The starting design was a nanobody against a DUF1844 domain-containing protein from a Planctomycetota bacterium.

Target: MTDEEKTAADAPLPGGNFRLFVQKLGYQALISMGLLDNPITNERSSNLSHAESIIDDLRMLRDKTAGNLEKDEKEHIEKVVSDLQHHFVTLQQKAGSES

Starting nanobody: QVQLQESGGGLVQPGGSLRLSCAASGSISDIYIMGWYRQDPGKGRELVALILKVFLTQYAGSVKGRFTISRDNAKNTVYLEMSSLKPEDTAVYYCNARSLSRRRGVEDFWGQGTQVTVSS

The two are predicted to dock like this:
């Protein structure tokens, strides 16, 4: 009996456990930016300091793993970091331009 | 300003397959996520699957291994491939798109819904 968890986790997710971890952090950053609903409350709320901390963690992970990633893993984390940084800046600029 | 056109619902036997499509048009450049939700009468909408611009995907536990979300960026279209369908999958399926812009912030857009019925 190999596990109902592995069966559910066997959905086509390229990049193995590294990609899944990057997805988890990216998801948490989006929730913290108010871009995805909080799964407990089903509402959006934001904590940009927390989101920035998660994005910083992803940048650190990208840098520390440089040279040790498969091509698809490297491309994935680079795109995740880039898109999260873009969203973060957009949110900062929206707040700044409103003042 | 974003219009979502869903298609592909219908009546199917248990164990069957359907493919839902959702085409986005209008002011689509700021969309960062698209997804599918479903709703039984008298209940709130439940996330089925979502896909982000950065190819992050997430599935409800009840559909993992049976449903696949995918995206055709050239057509601005998101698909939900549903297989091994069960009577419990019977619901109205709604496409969702969410955008982020500097001026308007976060906005949600919804399709009209498409009925999926799985009957024995």
């Amino acid at each position: 009996m190999t596990d109902e968890e592995k069966t559910a986790a066997d959905a086509p997710l390229p990049g193995g456990n590294f990609r899944l971890f990057v997805q988890k952090l990216g998801y948490q950053a989006l929730i913290s930016m108010g871009l995805l609903d909080n799964p407990i409350t089903n509402e959006r709320s934001s904590n940009l300091s927390h989101a920035e901390s998660i994005i910083d963690d992803l940048r650190m992970l990208r840098d520390k793993t440089a040279g040790n990633l498969e091509k698809d893993e490297k491309e994935h984390i680079e795109k995740v970091v880039s898109d999260l940084q873009h969203h973060f800046v957009t949110l900062q600029q929206k707040a700044g331009s409103e003042s | 300003q974003v219009q979502l056109q869903e298609s592909g619902g219908g009546l199917v036997q248990p164990g069957g397959s359907l493919r839902l499509s959702c085409a986005a048009s209008g002011s689509i450049s700021d969309i960062y996520i698209m997804g599918w939700y479903r709703q039984d009468p008298g209940k709130g909408r439940e996330l089925v699957a979502l896909i982000l611009k950065v190819f992050l995907t997430q599935y409800a536990g009840s559909v993992k291994g049976r449903f696949t979300i995918s995206r055709d960026n050239a057509k601005n279209t998101v698909y939900l491939e549903m297989s091994s369908l069960k009577p419990e999958d019977t619901a109205v399926y709604y496409c969702n798109a969410r955008s982020l812009s500097r001026r308007r912030g976060v906005e949600d857009f919804w399709g009209q819904g498409t009925q999926v019925t799985v009957s024995s």

With each chain numbered sequentially, the nanobody lay across the target's helices and a loop running from Gly34 to Asp37. Its CDR1 covered Leu35 and Leu36 in that loop, while CDR2 rested on the helix bearing Gln23, Tyr27 and Leu30. CDR3 reached from the target's Asp37 and Arg44 to the helical stretch between His87 and Lys94. All structures and changes in binding described here were computed, and none was checked by measurement.

## Round 1: positions 57 and 105

Leucine went in place of Thr57 in CDR2, whose backbone hydrogen-bonded to target Gln23, and aspartate in place of Gly105 in CDR3, which grazed target Lys94. Computed binding was about level, and neither edit was kept. Asp105 formed a salt bridge with Lys94, but the nanobody shifted, the bond to Gln23 disappeared, and its Leu100 left target His87. The gains and losses may have cancelled.

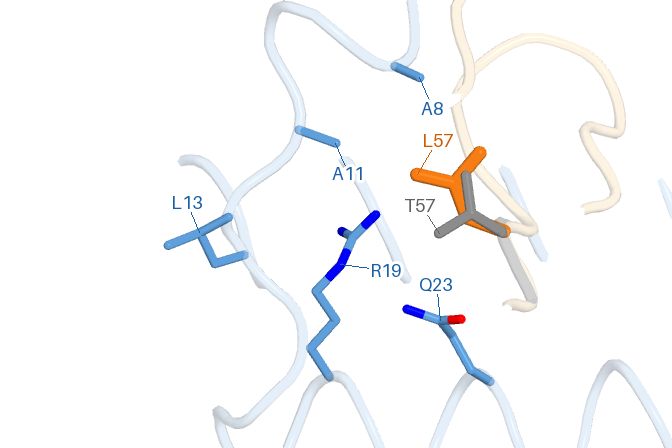
Leucine in place of Thr57 near target Arg19 and Gln23, with the old side chain gray, the new one orange and target residues blue. Throughout, dashed lines are the polar contacts of just the one model drawn; the text goes by what most predictions agree on, which may be fewer bonds.

## Round 2: positions 32, 54 and 108

This round put aspartate in place of Tyr32, threonine in place of Val54 and serine in place of Asp108. Tyr32, in CDR1, lay against target Leu35 and His87 and hydrogen-bonded to the Leu35 backbone. Val54 had no consistent partner, and Asp108 paired with target Arg44. The modelled interaction got much weaker, and the edits were dropped. No reliable pose emerged; losing an aromatic contact and a salt bridge together is a plausible cause.

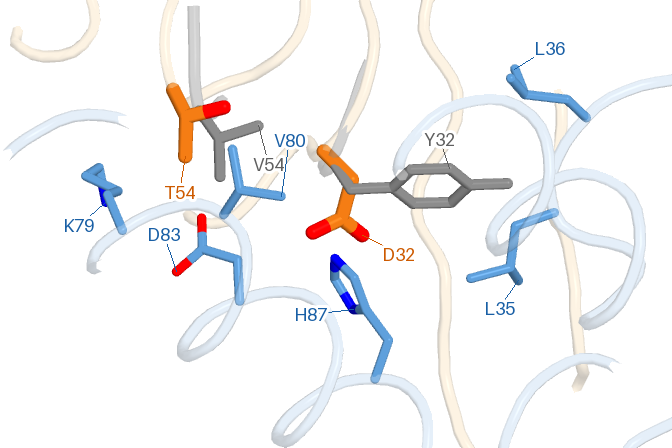
Aspartate in place of Tyr32 and threonine in place of Val54, overlaid on the earlier pose near target Leu35, Val80 and His87.

## Round 3: positions 56 and 108

Asparagine was tried in place of Leu56, which leaned on target Gln23 from CDR2, with tyrosine in place of Asp108, the CDR3 partner of target Arg44. The pair was expected to hurt binding and was set aside. In a shifted pose, Asn56 only brushed target Gln23 and Tyr27. Tyr108 lay against Arg44 and hydrogen-bonded to it, but a neutral ring may be a poor substitute for an opposite charge.

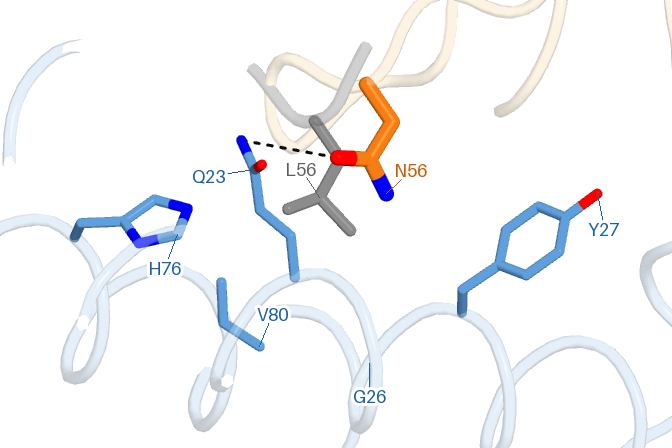
Asparagine in place of Leu56, near target Gln23 and Tyr27.

## Round 4: positions 103 and 105

Tryptophan in place of Arg103 came with tyrosine in place of Gly105, both at CDR3 positions that skimmed target Lys94. Computed binding went down sharply, and both were discarded. The variant could not be placed with confidence. Such slight original contacts do not explain the drop, though two large rings might have disturbed the loop's shape.

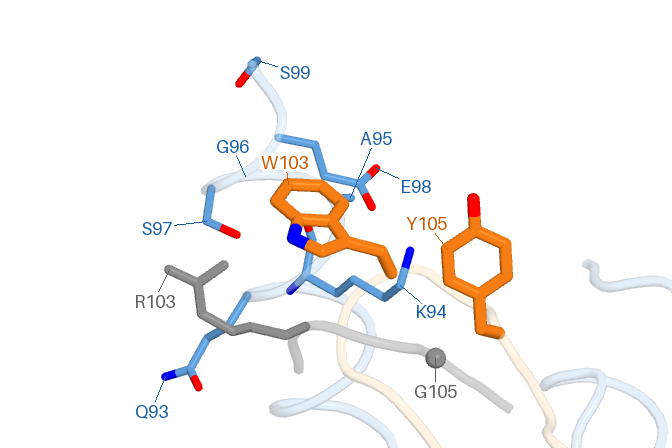
Tyrosine in place of Gly105 and tryptophan in place of Arg103, overlaid on the earlier pose near target Gln93, Lys94 and Ser97.

## Round 5: positions 56 and 98

The edits were proline in place of Leu56, beside target Gln23, and tyrosine in place of Arg98. That CDR3 arginine hydrogen-bonded to the target's Leu35 backbone and formed a salt bridge with Asp37, although it sat near the like charge of Arg44. The combination was computed to be unfavorable and was not retained. Its pose was uncertain. Tyrosine cannot supply the salt bridge, and proline may have strained CDR2.

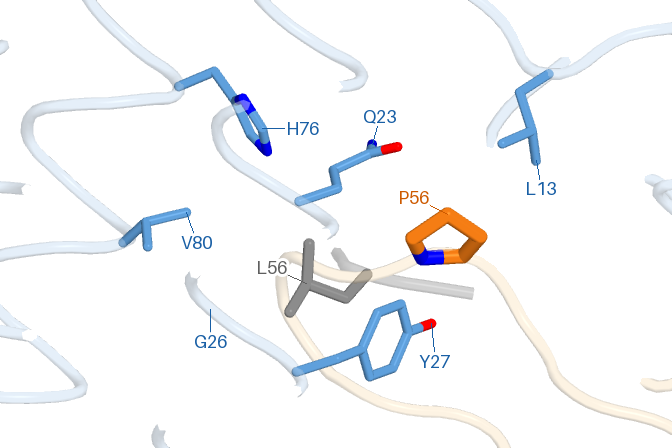
Proline in place of Leu56, near target Gln23, Gly26 and Tyr27.

## Round 6: positions 54, 55 and 58

CDR2 received lysine in place of Val54, leucine in place of Phe55 and isoleucine in place of Gln58. Val54 had no lasting contact, Phe55 grazed target Arg19 and Lys79, and Gln58 both touched and hydrogen-bonded to target Tyr27. Expected affinity hardly moved, so the starting design stood. The pose shifted, with Lys54 just reaching target Arg19 and His76, Leu55 meeting Val80, and Ile58 contacting Tyr27 and Leu36. Added nonpolar contact perhaps offset the lost hydrogen bond.

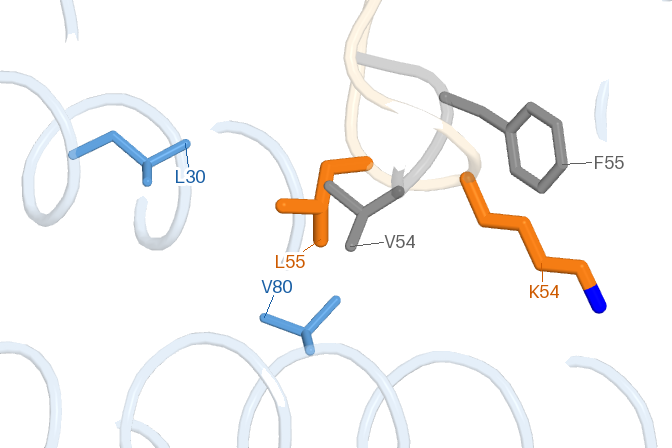
Leucine in place of Phe55 and lysine in place of Val54, with the old binder overlaid on the new pose near target Leu30 and Val80.

## Round 7: positions 32 and 106

Methionine stood in place of Tyr32, the ring against target Leu35 and His87, and aspartate in place of Val106, which touched target Arg44 from CDR3. These edits were expected to reduce affinity greatly and were abandoned. No dependable pose showed whether Asp106 could pair with Arg44. Exchanging a flat ring for a flexible chain may have contributed.

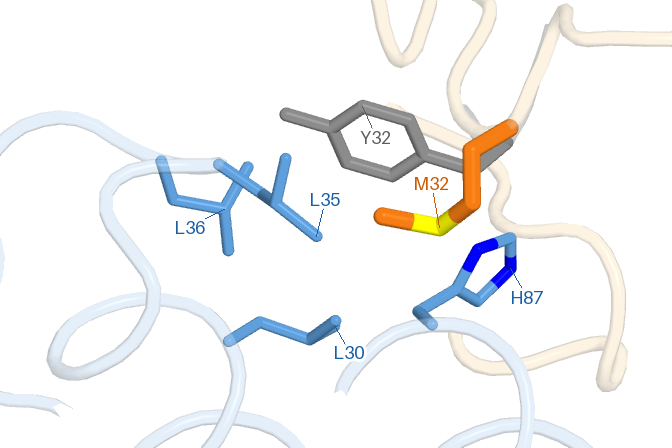
Methionine in place of Tyr32, near target Leu35 and His87.

## Round 8: positions 33, 100 and 105

The variant carried threonine in place of Ile33, isoleucine in place of Leu100 and leucine in place of Gly105. On the target, Ile33 touched Leu36, Leu100 nestled among Leu35, His87, Thr90 and Leu91, and Gly105 grazed Lys94. The modelled interaction became far weaker, and nothing was carried forward. The pose was unresolved. Threonine offers less nonpolar surface, and isoleucine's earlier branch may fit the Leu100 site badly, but neither effect was isolated.

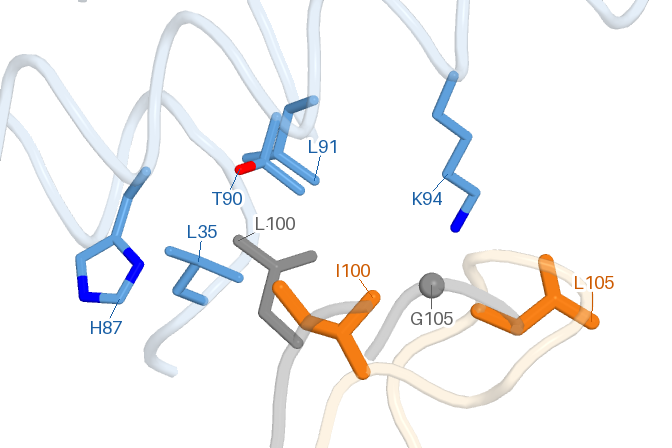
Isoleucine in place of Leu100 and leucine in place of Gly105, near target Leu35, His87, Leu91 and Lys94.

## Round 9: positions 56, 102 and 105

Phenylalanine in place of Leu56 was combined with glycine in place of Arg102 and valine in place of Gly105. Leu56 had rested on target Gln23, Arg102 on Gln93 and Lys94, and Gly105 lightly on Lys94. The set was computed to be strongly unfavorable and was dropped. No pose was convincing. Glycine leaves no side chain for the helix, and exchanging glycines at two positions could have reshaped CDR3.

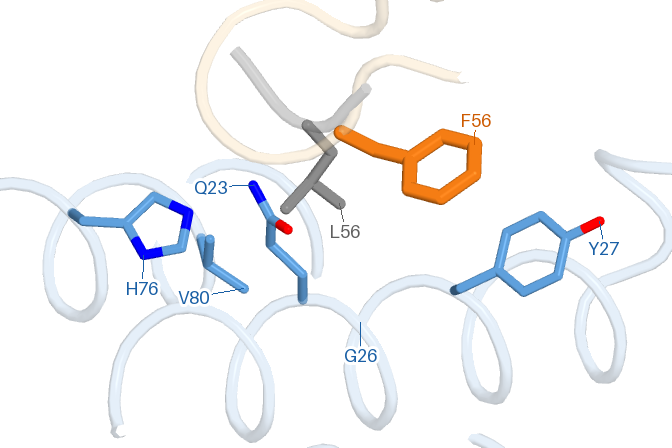
Phenylalanine in place of Leu56, near target Gln23, Tyr27 and Val80.

## Round 10: positions 57 and 98

Histidine went in place of Thr57, backbone-bonded to target Gln23, and phenylalanine in place of Arg98, which held target Leu35 and Asp37. Computed binding fell steeply, leaving the starting design ahead. The placement was again unreliable. As in round 5, a ring had displaced the arginine, suggesting that this acidic part of the target loop prefers a positively charged hydrogen-bond donor.

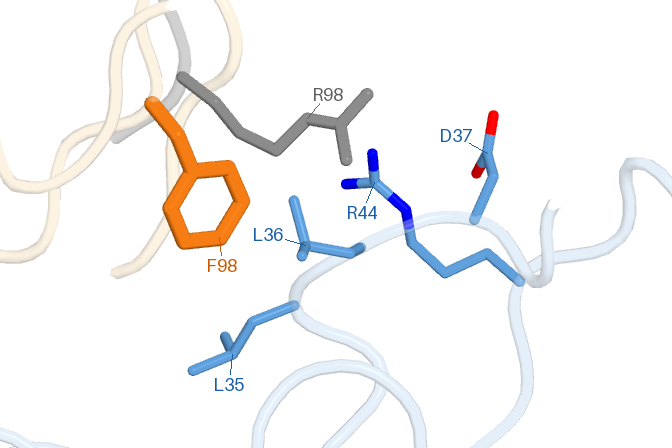
Phenylalanine in place of Arg98, near target Leu35, Asp37 and Arg44.

## Round 11: positions 32 and 102

This round put phenylalanine in place of Tyr32, which touched target His87 and hydrogen-bonded to Leu35, and valine in place of Arg102, which lay on target Gln93 and Lys94. The pair was expected to enhance affinity, making this the best design so far. Phe32 lost the hydrogen bond but stayed against Leu35 and His87. Val102 settled on target Thr90 and Gln93, and the binder's Leu56 gained contact with Tyr27. Removing a positive charge beside Lys94 may have helped, though the edits were not tested separately.

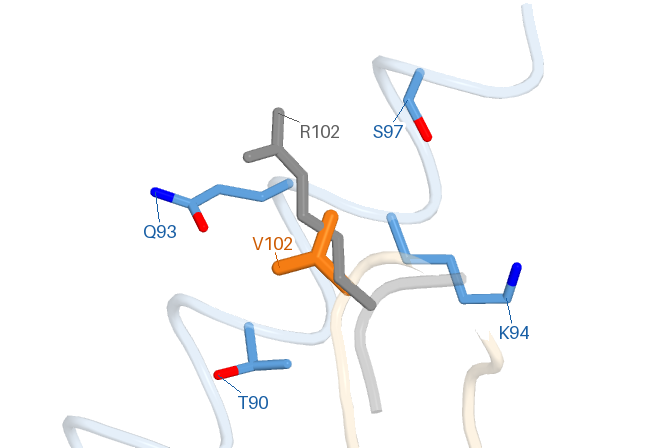
Valine in place of Arg102, near target Thr90, Gln93 and Lys94.

## Round 12: positions 32 and 57

Methionine was tried in place of Phe32, against target Leu35 and His87, with phenylalanine in place of Thr57, now only brushing target Gln23. The modelled interaction weakened, so the round 11 design stayed. Met32 kept both neighbors, Phe57 made a backbone hydrogen bond to Gln23, and the binder's Arg98 gained contacts with target Asp37 and Arg44. These contacts do not explain the decline.

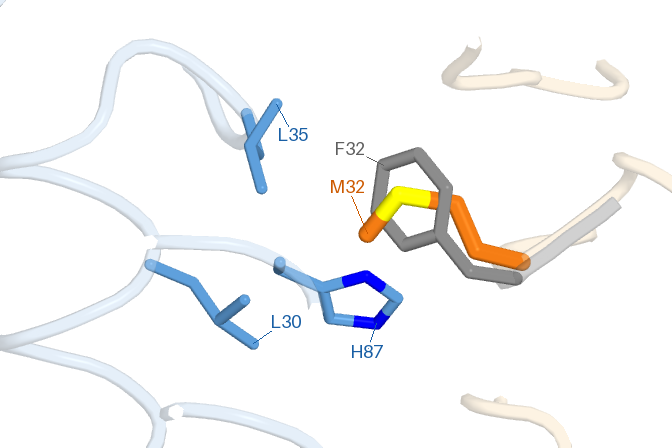
Methionine in place of Phe32, near target Leu30, Leu35 and His87.

## Round 13: positions 33, 100 and 104

The edits were tryptophan in place of Ile33, on target Leu36; serine in place of Leu100, among target Leu35, His87, Thr90 and Leu91; and lysine in place of Arg104, which skimmed target Lys94. They were expected to hurt binding and were not kept. Trp33 hydrogen-bonded to the Leu35 backbone and Ser100 to His87, while Lys104 stayed peripheral. However, serine no longer packed against Leu35 or Thr90, and the shifted binder lost contacts with target Tyr27 and its Arg98 bond to Leu35. The new polar bonds apparently could not compensate.

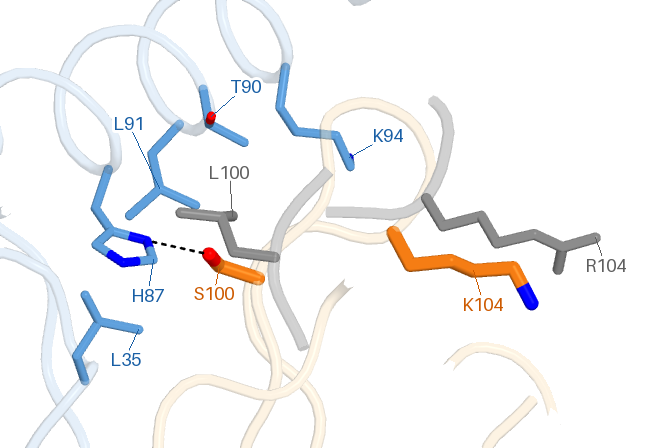
Serine in place of Leu100 and lysine in place of Arg104, near target His87, Leu91 and Lys94.

## Round 14: positions 32, 33 and 55

Tyrosine returned in place of Phe32, alongside leucine in place of Ile33 and tryptophan in place of Phe55. Phe32 had touched target Leu35 and His87, Ile33 had touched Leu36, and Phe55 had no steady partner. Computed binding went up, and all three edits entered the best design so far. Tyr32 restored the hydrogen bond to Leu35, Leu33 only grazed Leu36, and the binder's Arg98 regained target Asp37. Trp55 lay against target Gly26, Leu30, Val80, Asp83 and Leu84 and hydrogen-bonded to Asp83. A broad ring with an NH donor suits that largely nonpolar, acid-edged patch, making it a likely but unproven source of the gain.

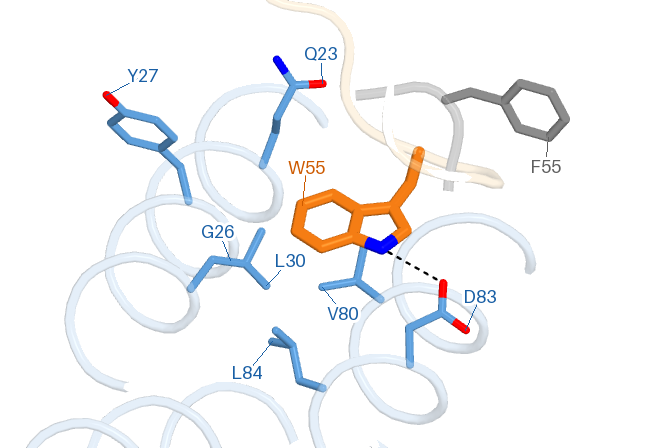
Tryptophan in place of Phe55, among target Gly26, Leu30, Val80, Asp83 and Leu84.

## Round 15: positions 32 and 105

Arginine went in place of Tyr32, on target Leu35 and His87, and proline in place of Gly105, at the edge of target Lys94. The result was computed to be highly unfavorable, and both were discarded. With no trustworthy pose, the cause is uncertain: a charge may suit the Leu35 surface poorly, or proline may have constrained CDR3.

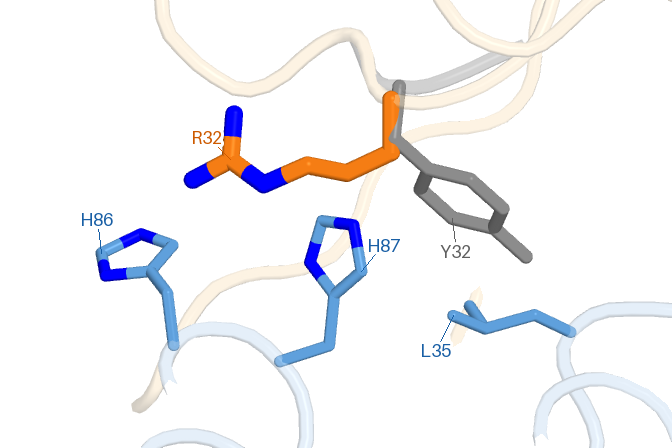
Arginine in place of Tyr32, near target Leu35, His86 and His87.

## Round 16: positions 32, 102 and 105

Methionine in place of Tyr32 accompanied isoleucine in place of Val102 and arginine in place of Gly105. Tyr32 held target Leu35 and His87, Val102 now touched Gln93 and Lys94, and Gly105 grazed Lys94. The modelled interaction got much weaker, so the round 14 design remained. No pose was secure. Methionine again removed the ring at 32, and Arg105 may have been repelled by Lys94.

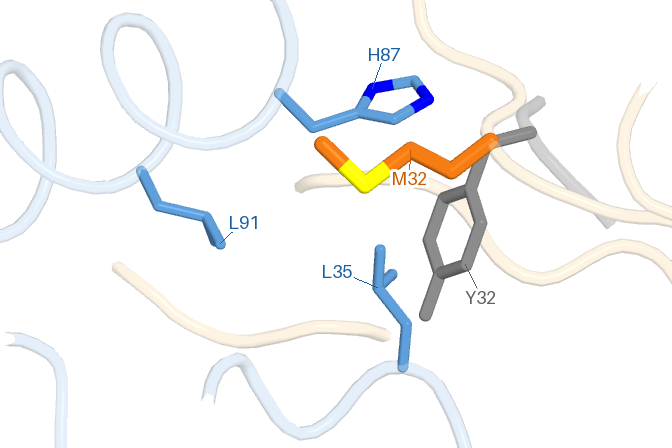
Methionine in place of Tyr32, near target Leu35, His87 and Leu91.

## Round 17: positions 52 and 58

CDR2 received histidine in place of Leu52, which touched target Leu30, and isoleucine in place of Gln58, the hydrogen-bond partner of target Tyr27. The pair was expected to help binding, and both edits were kept. His52 hydrogen-bonded to target Asp83 and His87, a good match for a ring that can donate and accept. Ile58 stayed against Tyr27 without the hydrogen bond. It had also appeared in the level result of round 6, which points tentatively to histidine, although the backgrounds differed.

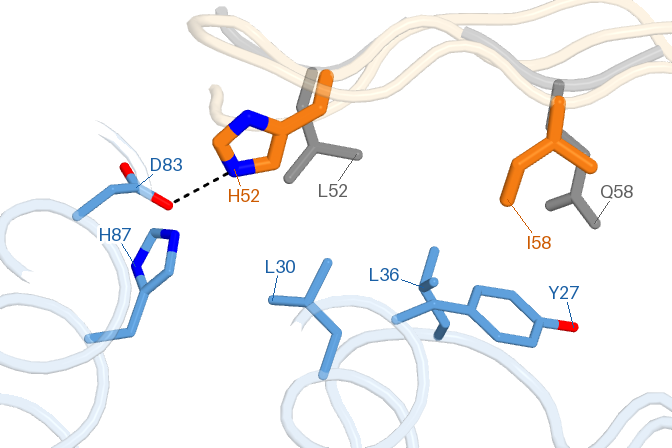
Histidine in place of Leu52 and isoleucine in place of Gln58, near target Tyr27, Leu30, Asp83 and His87.

## What the predictions favor

The round 17 design was the best overall, with a confidently modelled interface and far stronger predicted binding than the start. It differed from the start at Leu33, His52, Trp55, Ile58 and Val102.

Final nanobody: QVQLQESGGGLVQPGGSLRLSCAASGSISDIYLMGWYRQDPGKGRELVALIHKVWLTIYAGSVKGRFTISRDNAKNTVYLEMSSLKPEDTAVYYCNARSLSVRRGVEDFWGQGTQVTVSS

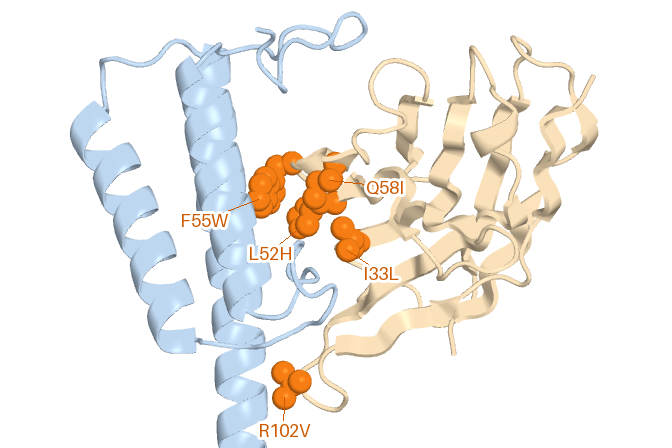
The final complex, with the target pale blue, the binder pale orange and side chains that differ from the start as orange spheres.

Around target Leu35 and His87, the predictions favored an aromatic ring at binder position 32, either tyrosine or phenylalanine, and leucine at 100. Around target Asp83, they favored tryptophan at 55 to cover the neighboring nonpolar patch and histidine at 52 to link Asp83 with His87. Aliphatic side chains served at 33 against Leu36, at 58 against Tyr27, and at 102, where valine lay along Thr90 to Lys94. The target's Asp37 and Arg44 were matched by the binder's Arg98 and Asp108.

Most warnings rest on combined edits. Every variant with a non-aromatic residue at 32, or a replacement for Leu56, Arg98, Leu100 or Asp108, had weaker computed binding. At Gly105, only aspartate appeared without a predicted loss, so bulky, rigid or positively charged residues there are best avoided.